The target is a low molecular weight protein arginine phosphatase from a Vallitaleaceae bacterium, possibly a single domain of it. The site is mostly helical and mixes nonpolar side chains with polar and charged ones.

The target sequence: MKKIIFVCTGNTCRSPMAEKLGQMMAQEKKLKVLILSRGLSVSIEESAHERAIFAMKTYGLDLLTHRSTQFKNSDCSGKPLILAMTFQHKKALQKRYPEMNDNIFTLKEYAGESGDVSDPFGRSQAVYDQCAQEMSALLVKIFDKLQEELV

The starting design, an 81-residue minibinder: GSPSLADAAAVRARLAARTEEQKLELLASYAKDMRRIRGGKKYRMKLSDFKELREILMNRGVDLTGISAEALYERLKDEVQ

This is the structural model for those sequences.
């Protein structure tokens, strides 16, 4: 089964939203993929940020049960597709897990674009909603690509 | 292909089409989640929380101009506690 892992720093804002949006799209397209999210700096297990929860609620998606999870070497098992929110995240993953270099992309890069998904932390609900909309548009492109591979 | 479920315009249009009863149900659902996030049974929902939720939903296209935050609080406070 194909595995996809979204990565940001704390796994409370961007990557949990990407996980839920991706799960919705995989279900919609009937794709057999396992979708997870992780953080690069998770010291304790936390819930998703309230504003991420409310952003996902607009899509009918429930982020209330999310628990932040540190990215670990065991997550590399099976050579998943790793989609980092920023170039800095990508470079950190490549440095720590050099064997995964060919499997690590930024979200925008994999969608055929350039740039980073900006950090909404500390910003308004509108900024979280805009972040969710941006990731949703990128994920549409990504899952169209993945659907063609699996047909 | 099919329009994405995450299409921002489609989401906004669905929110804008809601009846008054659907708007109250939606706000109550957000209030219950806010309470759960902020402390569950230990968190008492306040008027300021309903002001915040009203603003959030209005910014997403839910027309609440005919219902004050005070009215929302009074109508929903017992249900969401």
């Amino acid at each position: 089964m194909k595995k996809i892992i979204f990565v940001c720093t704390g796994n409370t804002c961007r990557s949990p939203m990407a996980e839920k949006l991706g799960q919705m799209m995989a279900q919609e397209k009937k794709l057999k993929v396992l979708i997870l999210s992780r953080g690069l700096s998770v010291s304790i297990e936390e819930s998703a940020h309230e504003r991420a929860i409310f952003a996902m609620k607009t899509y009918g998606l429930d982020l209330l049960t999310h628990r932040s999870t540190q990215f670990k070497n065991s997550d590399c098992s099976g050579k998943p597709l790793i989609l980092a929110m920023t170039f800095q995240h990508k470079k950190a993953l490549q440095k720590r897990y050099p064997e995964m270099n060919d499997n690590i992309f930024t979200l925008k890069e994999y969608a055929g674009e350039s740039g980073d998904v900006s950090d909404p932390f500390g910003r308004s609900q509108a900024v979280y909603d805009q972040c969710a909309q941006e990731m949703s548009a990128l994920l549409v492109k990504i899952f169209d690509k993945l659907q063609e591979e699996l047909v | 292909g099919s329009p994405s479920l995450a299409d921002a315009a489609a989401v906004r249009a669905r929110l804008a089409a809601r009846t008054e009863e659907q708007k109250l149900e939606l706000l109550a659902s957000y209030a219950k989640d806010m309470r759960r996030i902020r402390g569950g049974k230990k968190y008492r929902m306040k008027l300021s929380d309903f002001k915040e939720l009203r603003e959030i939903l209005m910014n997403r296209g839910v027309d609440l101009t005919g219902i004050s935050a005070e009215a929302l609080y009074e109508r929903l406070k017992d249900e969401v506690q």

All structures and binding changes here come from computation, not measurement. Each design makes swaps in the binder and is compared with the parent, the best design so far.

Is binding lower or higher after L15H and Y30F? Leu15 grazes the target's Thr58, while Tyr30 packs on its Phe54 and Lys57 and hydrogen-bonds to Thr58.

Prediction: Neither; essentially the same, so the parent stays. His15 finds no steady partner, and Phe30 keeps the packing without the hydrogen bond. The binder's Ala8 also leaves the target's Gln133.

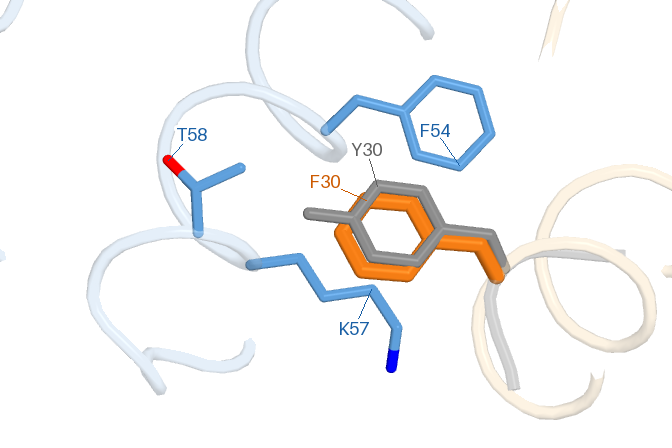
Y30F beside the target's Phe54, Lys57 and Thr58, with the old side chain gray, the new one orange and target residues blue. Each close-up shows one of several predicted models, with close polar atoms joined by dashes; the text goes by what most predictions agree on, which may be fewer bonds.

Are L5K and I56A a gain, a loss or a wash? Leu5, in the opening loop, rests on the target's Met24 and Glu28; Ile56, in helix 3, rests on its Gln125.

Prediction: A large loss, with no reliable bound structure. Adding charge and trimming a side chain could each spoil nonpolar packing.

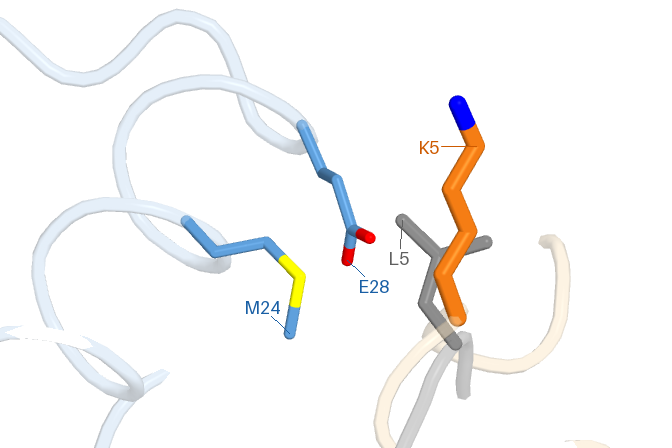
L5K with the target's Met24 and Glu28.

Should S29A count as a gain-of-binding variant? Ser29, in helix 2, hydrogen-bonds to the target's Lys57.

Prediction: No, it loses heavily and cannot be placed with confidence. Alanine lacks the hydroxyl, so this lone swap suggests the hydrogen bond matters.

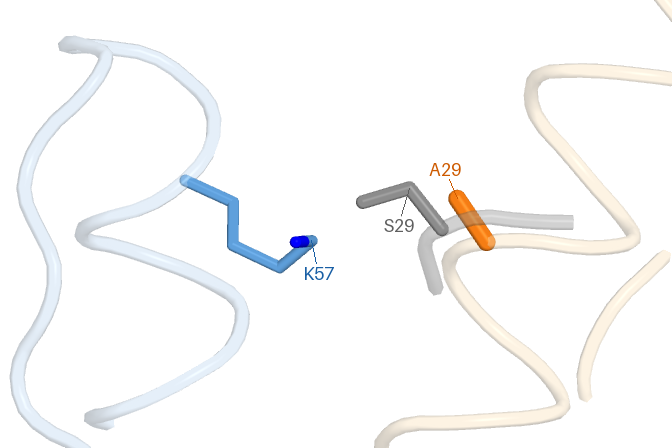
S29A with the target's Lys57.

Do L5E and D33Y affect binding? Leu5 lies against the target's Met24 and Glu28, and Asp33 in helix 2 forms a salt bridge with its Lys57.

Prediction: They seem to: binding weakens sharply, and no dependable complex emerges. Glu5 may repel the target's Glu28, and tyrosine cannot supply the salt bridge.

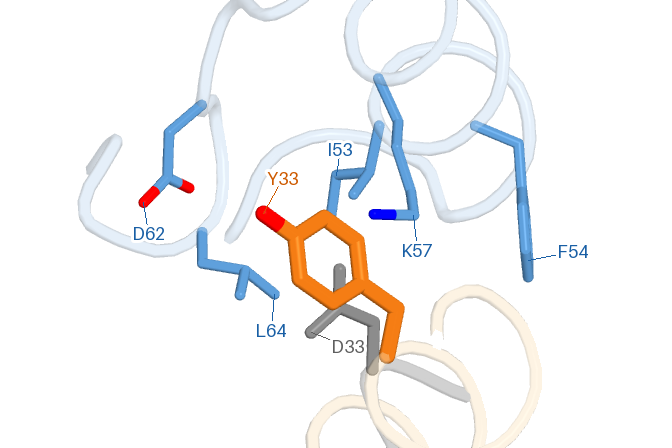
D33Y near the target's Phe54, Lys57 and Leu64.

Would you expect L5V and L53E to loosen the hold? Leu5 meets the target's Met24 and Glu28, and Leu53 in helix 3 covers its Phe54.

Prediction: Yes, greatly, leaving the placement uncertain. Valine has less reach, and a charge beside a phenyl ring is probably costly.

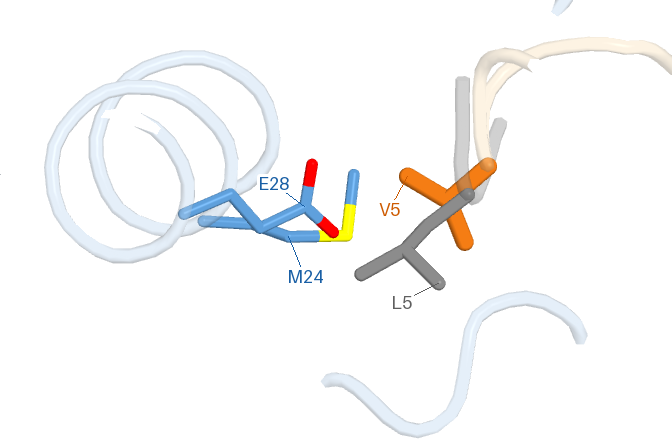
L5V with the target's Met24 and Glu28.

Is binding lower or higher after L15H and R60N? Leu15, in helix 1, brushes the target's Thr58. Arg60, in helix 3, packs on Thr58, hydrogen-bonds to it and to the target's Phe54 backbone, and pairs with its Asp129.

Prediction: Higher, making this the parent. His15 now hydrogen-bonds to the Thr58 backbone, while Asn60 packs on Thr58 and hydrogen-bonds to Asp129. Compact polar groups may suit this spot, though neither swap can claim the credit alone.

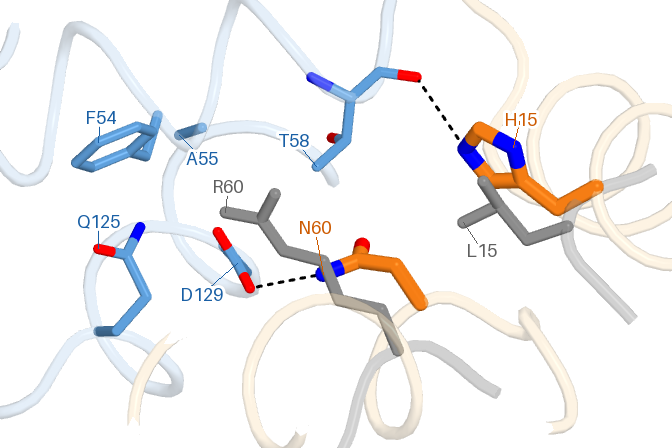
R60N and L15H around the target's Phe54, Thr58 and Asp129.

Gain, loss or wash for D7S and S48E? Asp7, in the opening loop, skims the target's Ser136; Ser48, in helix 3, has no steady target contact.

Prediction: Gain, and both swaps carry forward. Ser7 lightly touches the target's Tyr59 and Ser136, Glu48 stays clear, and the binder's Ala6 shifts from the target's Tyr59 to Met25. The loop may settle better, but the contacts explain little.

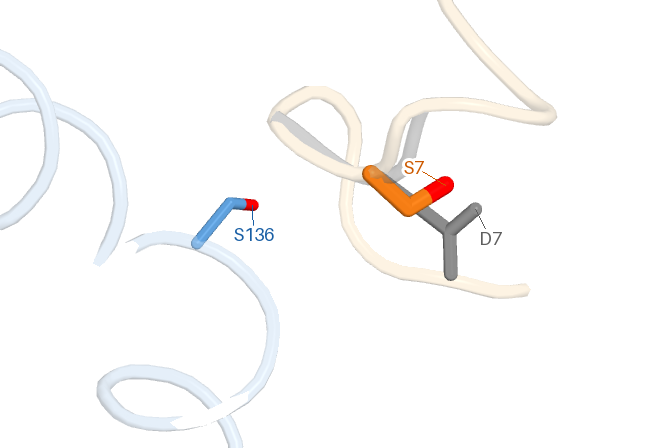
D7S with the target's Ser136.

Do Y30W and I56M make a gain-of-binding variant? Tyr30 packs on the target's Phe54, Lys57 and Thr58 and now hydrogen-bonds to the Thr58 backbone. Ile56 touches its Gln125.

Prediction: No, binding falls. Trp30 keeps the packing but not the hydrogen bond, and Met56 adds contact with Phe54. The larger ring may fit less comfortably.

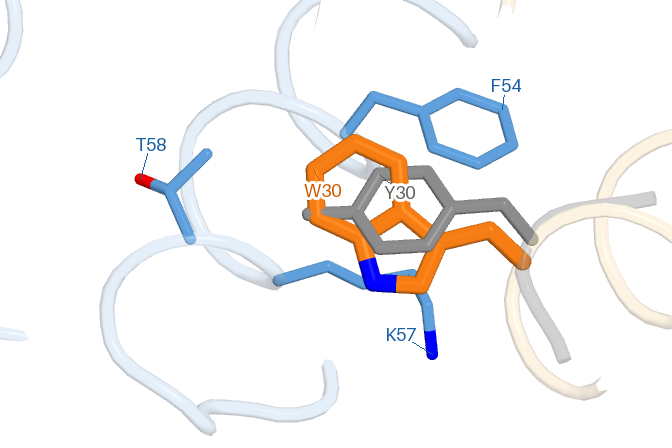
Y30W with the target's Phe54, Lys57 and Thr58.

Can you tell whether V11A and Y30K affect binding? Val11, in helix 1, packs on the target's Thr58 and Tyr59; Tyr30 spans its Phe54, Lys57 and Thr58.

Prediction: They seem to: binding collapses, with no trustworthy arrangement. Alanine offers less surface, and lysine replaces a ring with a positive charge near the target's Lys57.

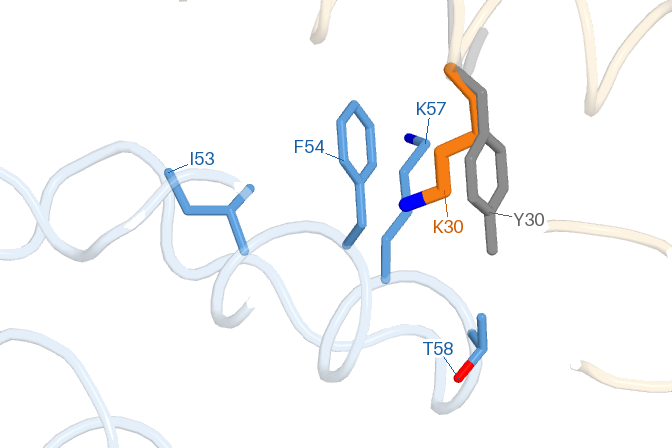
Y30K laid onto the earlier design's pose, near the target's Phe54, Lys57 and Thr58.

Would Y30W and I56L loosen the hold? Tyr30 sits on the target's Phe54, Lys57 and Thr58, and Ile56 on its Gln125.

Prediction: Yes, by a lot. Leu56 adds Phe54, but Trp30 leaves Thr58, and the binder's Ser29, Ala6 and Ala8 lose contacts. Despite gains at its Asp33 and Asn60, the binder probably sits less well.

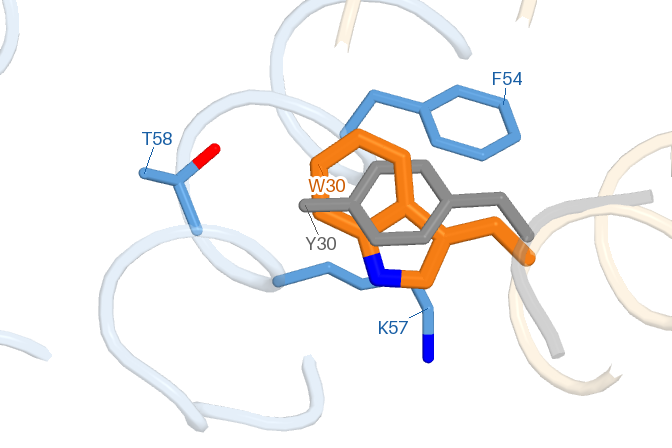
Y30W against the target's Phe54, Lys57 and Thr58.

Is binding lower or higher after L5N and I56G? Leu5 packs on the target's Glu28 and hydrogen-bonds to it through the backbone. Ile56 leans on its Gln125.

Prediction: Far lower. Neither new residue holds a steady contact, and the binder's His15 loses its hydrogen bond. Both swaps remove nonpolar surface, and glycine may also destabilize helix 3.

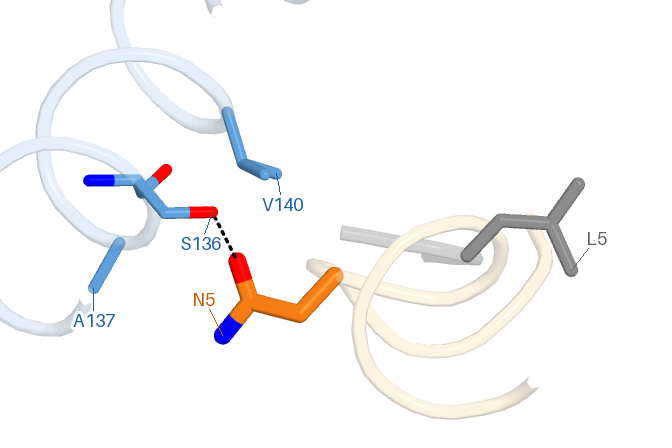
L5N, with the old binder laid onto the new pose, near the target's Ser136, Ala137 and Val140.

Is I56M alone a gain, a loss or a wash? Ile56 packs on the target's Gln125.

Prediction: A wash, so the parent stays. Met56 keeps Gln125 and reaches the target's Phe54 without evident benefit. This points to Trp30 as the likely problem in the Y30W and I56M design.

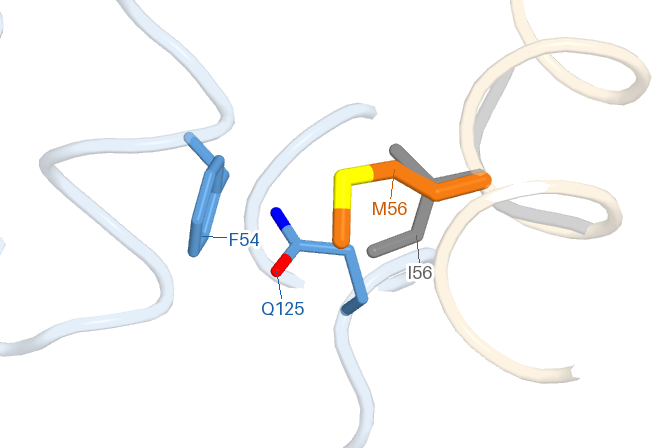
I56M with the target's Phe54 and Gln125.

Should Y30F count as a gain on this parent? Tyr30 packs on the target's Phe54, Lys57 and Thr58, with a hydrogen bond to the Thr58 backbone.

Prediction: Yes, it gains binding and becomes the parent. Phe30 keeps the packing, so the hydroxyl appears dispensable and may cost more to bury than it repays. The same swap gave no gain alongside L15H in the starting design, so context seems to matter.

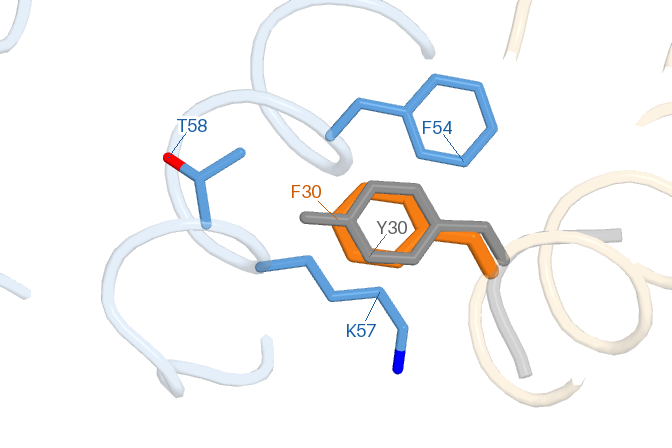
Y30F among the target's Phe54, Lys57 and Thr58.

Do M34F and N60Q affect binding? Met34, in helix 2, packs on the target's Phe54. Asn60 packs on its Thr58 and hydrogen-bonds to its Asp129.

Prediction: They seem to: binding weakens greatly. Both replacements keep those partners, but the binder's His15 loses its hydrogen bond. Extra bulk may shift the helices, though the contacts hardly explain so large a drop.

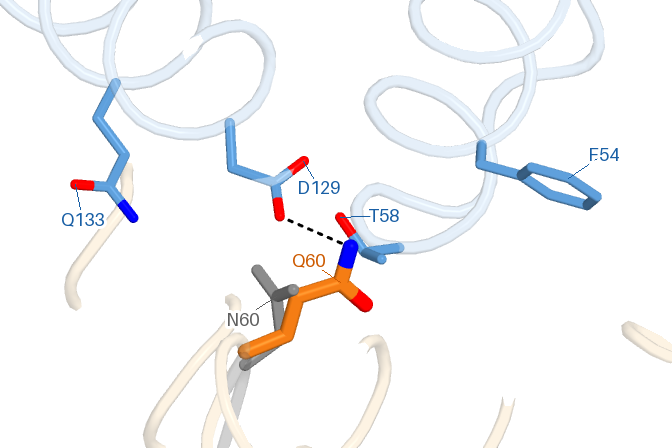
N60Q near the target's Thr58 and Asp129.

Would you expect V11A to loosen the hold? Val11 now rests on the target's Tyr59.

Prediction: Yes, it loosens. Ala11 only grazes the target's Thr58, and the binder's Ala6 loses the target's Met24, Met25 and Ser136. Valine probably helps seat the neighboring loop.

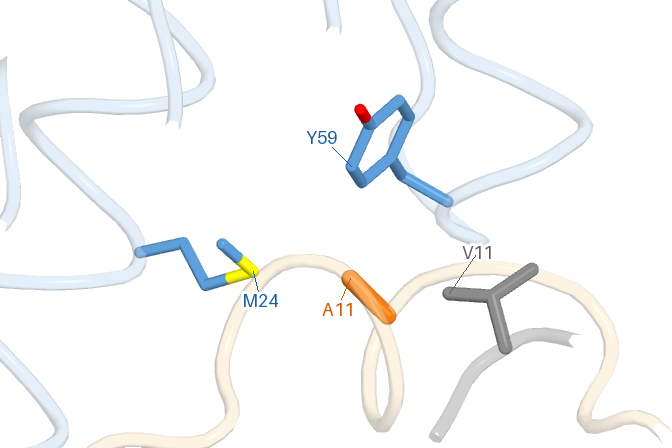
V11A, with the old binder laid onto the new pose, near the target's Met24 and Tyr59.

Is binding lower or higher after R36T and R38T? In helix 2, Arg36 brushes the target's Leu64, while Arg38 packs on its Glu50 and forms a salt bridge there.

Prediction: Much lower, with no credible docking. Threonine cannot replace that charge pair and tends to weaken helices, so either swap could contribute.

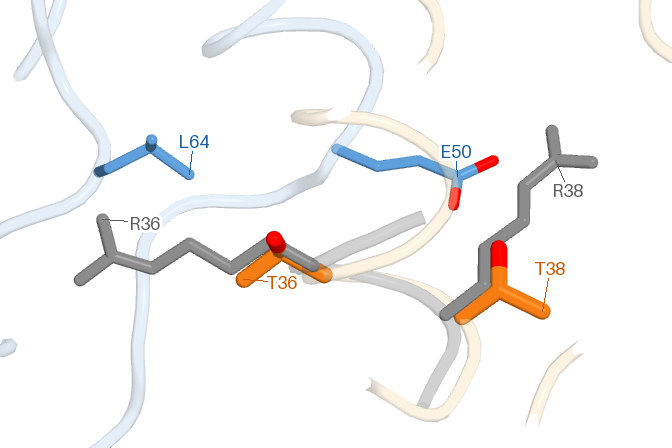
R38T and R36T with the target's Glu50 and Leu64.

Gain, loss or wash for F30H and I56V? Phe30 covers the target's Phe54, Lys57 and Thr58; Ile56 meets its Gln125.

Prediction: A large loss. Val56 keeps Gln125, but His30 retains only Lys57. A smaller, polar ring probably covers this patch poorly, although that swap is not isolated.

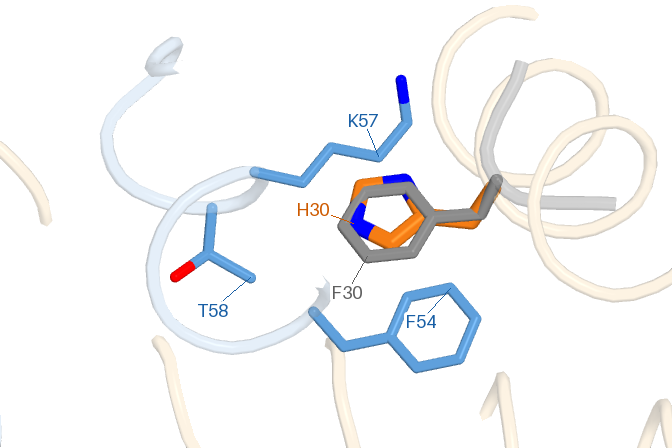
F30H with the target's Phe54, Lys57 and Thr58.

Do F30L and D33E make a gain-of-binding variant? Phe30 lies across the target's Phe54, Lys57 and Thr58, and Asp33 packs and forms a salt bridge with Lys57.

Prediction: No, they lose heavily. Leu30 touches only Lys57. Glu33 keeps the bridge and reaches the target's Leu64, but nears its Asp62. Lost ring packing and charge repulsion may both contribute.

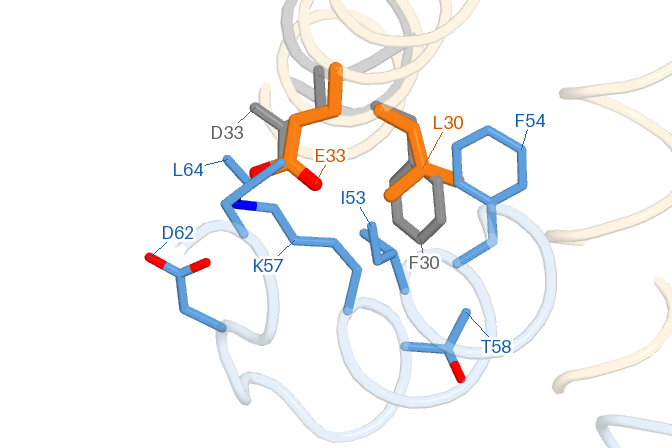
D33E and F30L near the target's Phe54, Lys57, Thr58, Asp62 and Leu64.

Can you tell whether R14A and D33E affect binding? Arg14, in helix 1, lightly touches the target's Met24 and Tyr59; Asp33 pairs with its Lys57.

Prediction: They seem to: binding drops steeply, and the bound arrangement is unresolved. Glutamate may again reach too near the target's Asp62, but losing Arg14 could also matter.

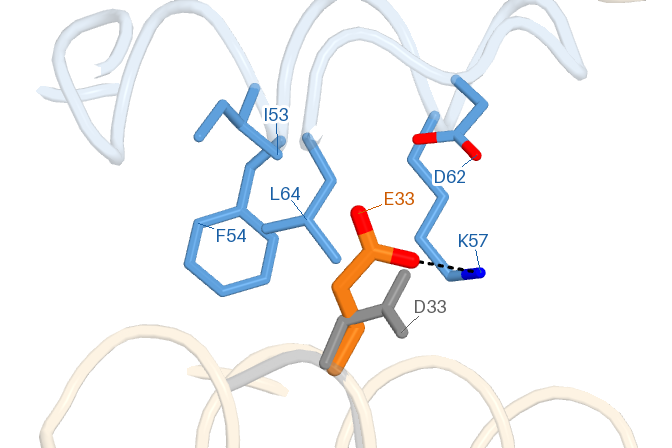
D33E near the target's Lys57, Asp62 and Leu64.

The best design carries D7S, L15H, Y30F, S48E and R60N. Its interface is modelled with confidence, and it is predicted to bind far better than the start.

The final sequence: GSPSLASAAAVRARHAARTEEQKLELLASFAKDMRRIRGGKKYRMKLEDFKELREILMNNGVDLTGISAEALYERLKDEVQ

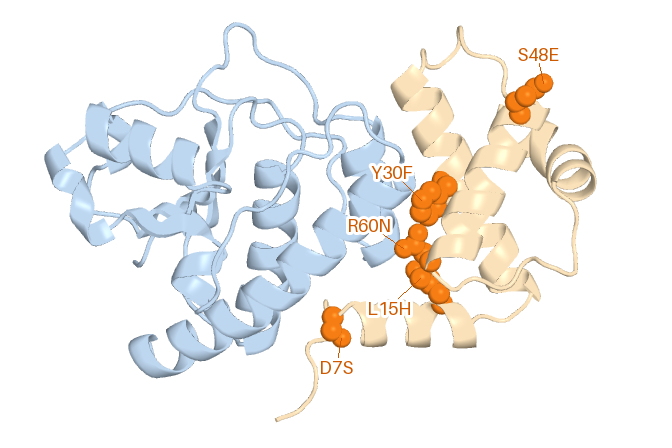
The final complex, with the target pale blue, the binder pale orange and side chains that differ from the start as orange spheres.

The predictions favor nonpolar cover over the target's Phe54, supplied by the binder's Phe30, Met34 and Ile37. Phenylalanine does best at position 30. Short polar partners suit the target's Lys57, namely the binder's Ser29 and Asp33, while its Arg38 answers the target's Glu50. The binder's His15 and Asn60 provide hydrogen bonds to the target's Thr58 backbone and Asp129.

At the edges, the predictions favor keeping the binder's Leu5 by the target's Glu28, Val11 on its Tyr59, and isoleucine or methionine at position 56 against its Gln125. They argue most directly against alanine at binder positions 11 and 29. With less certainty, because the swaps came in pairs, they also disfavor tryptophan, nonaromatic or more polar replacements at 30, longer side chains at 33, and charge at 5 or 53.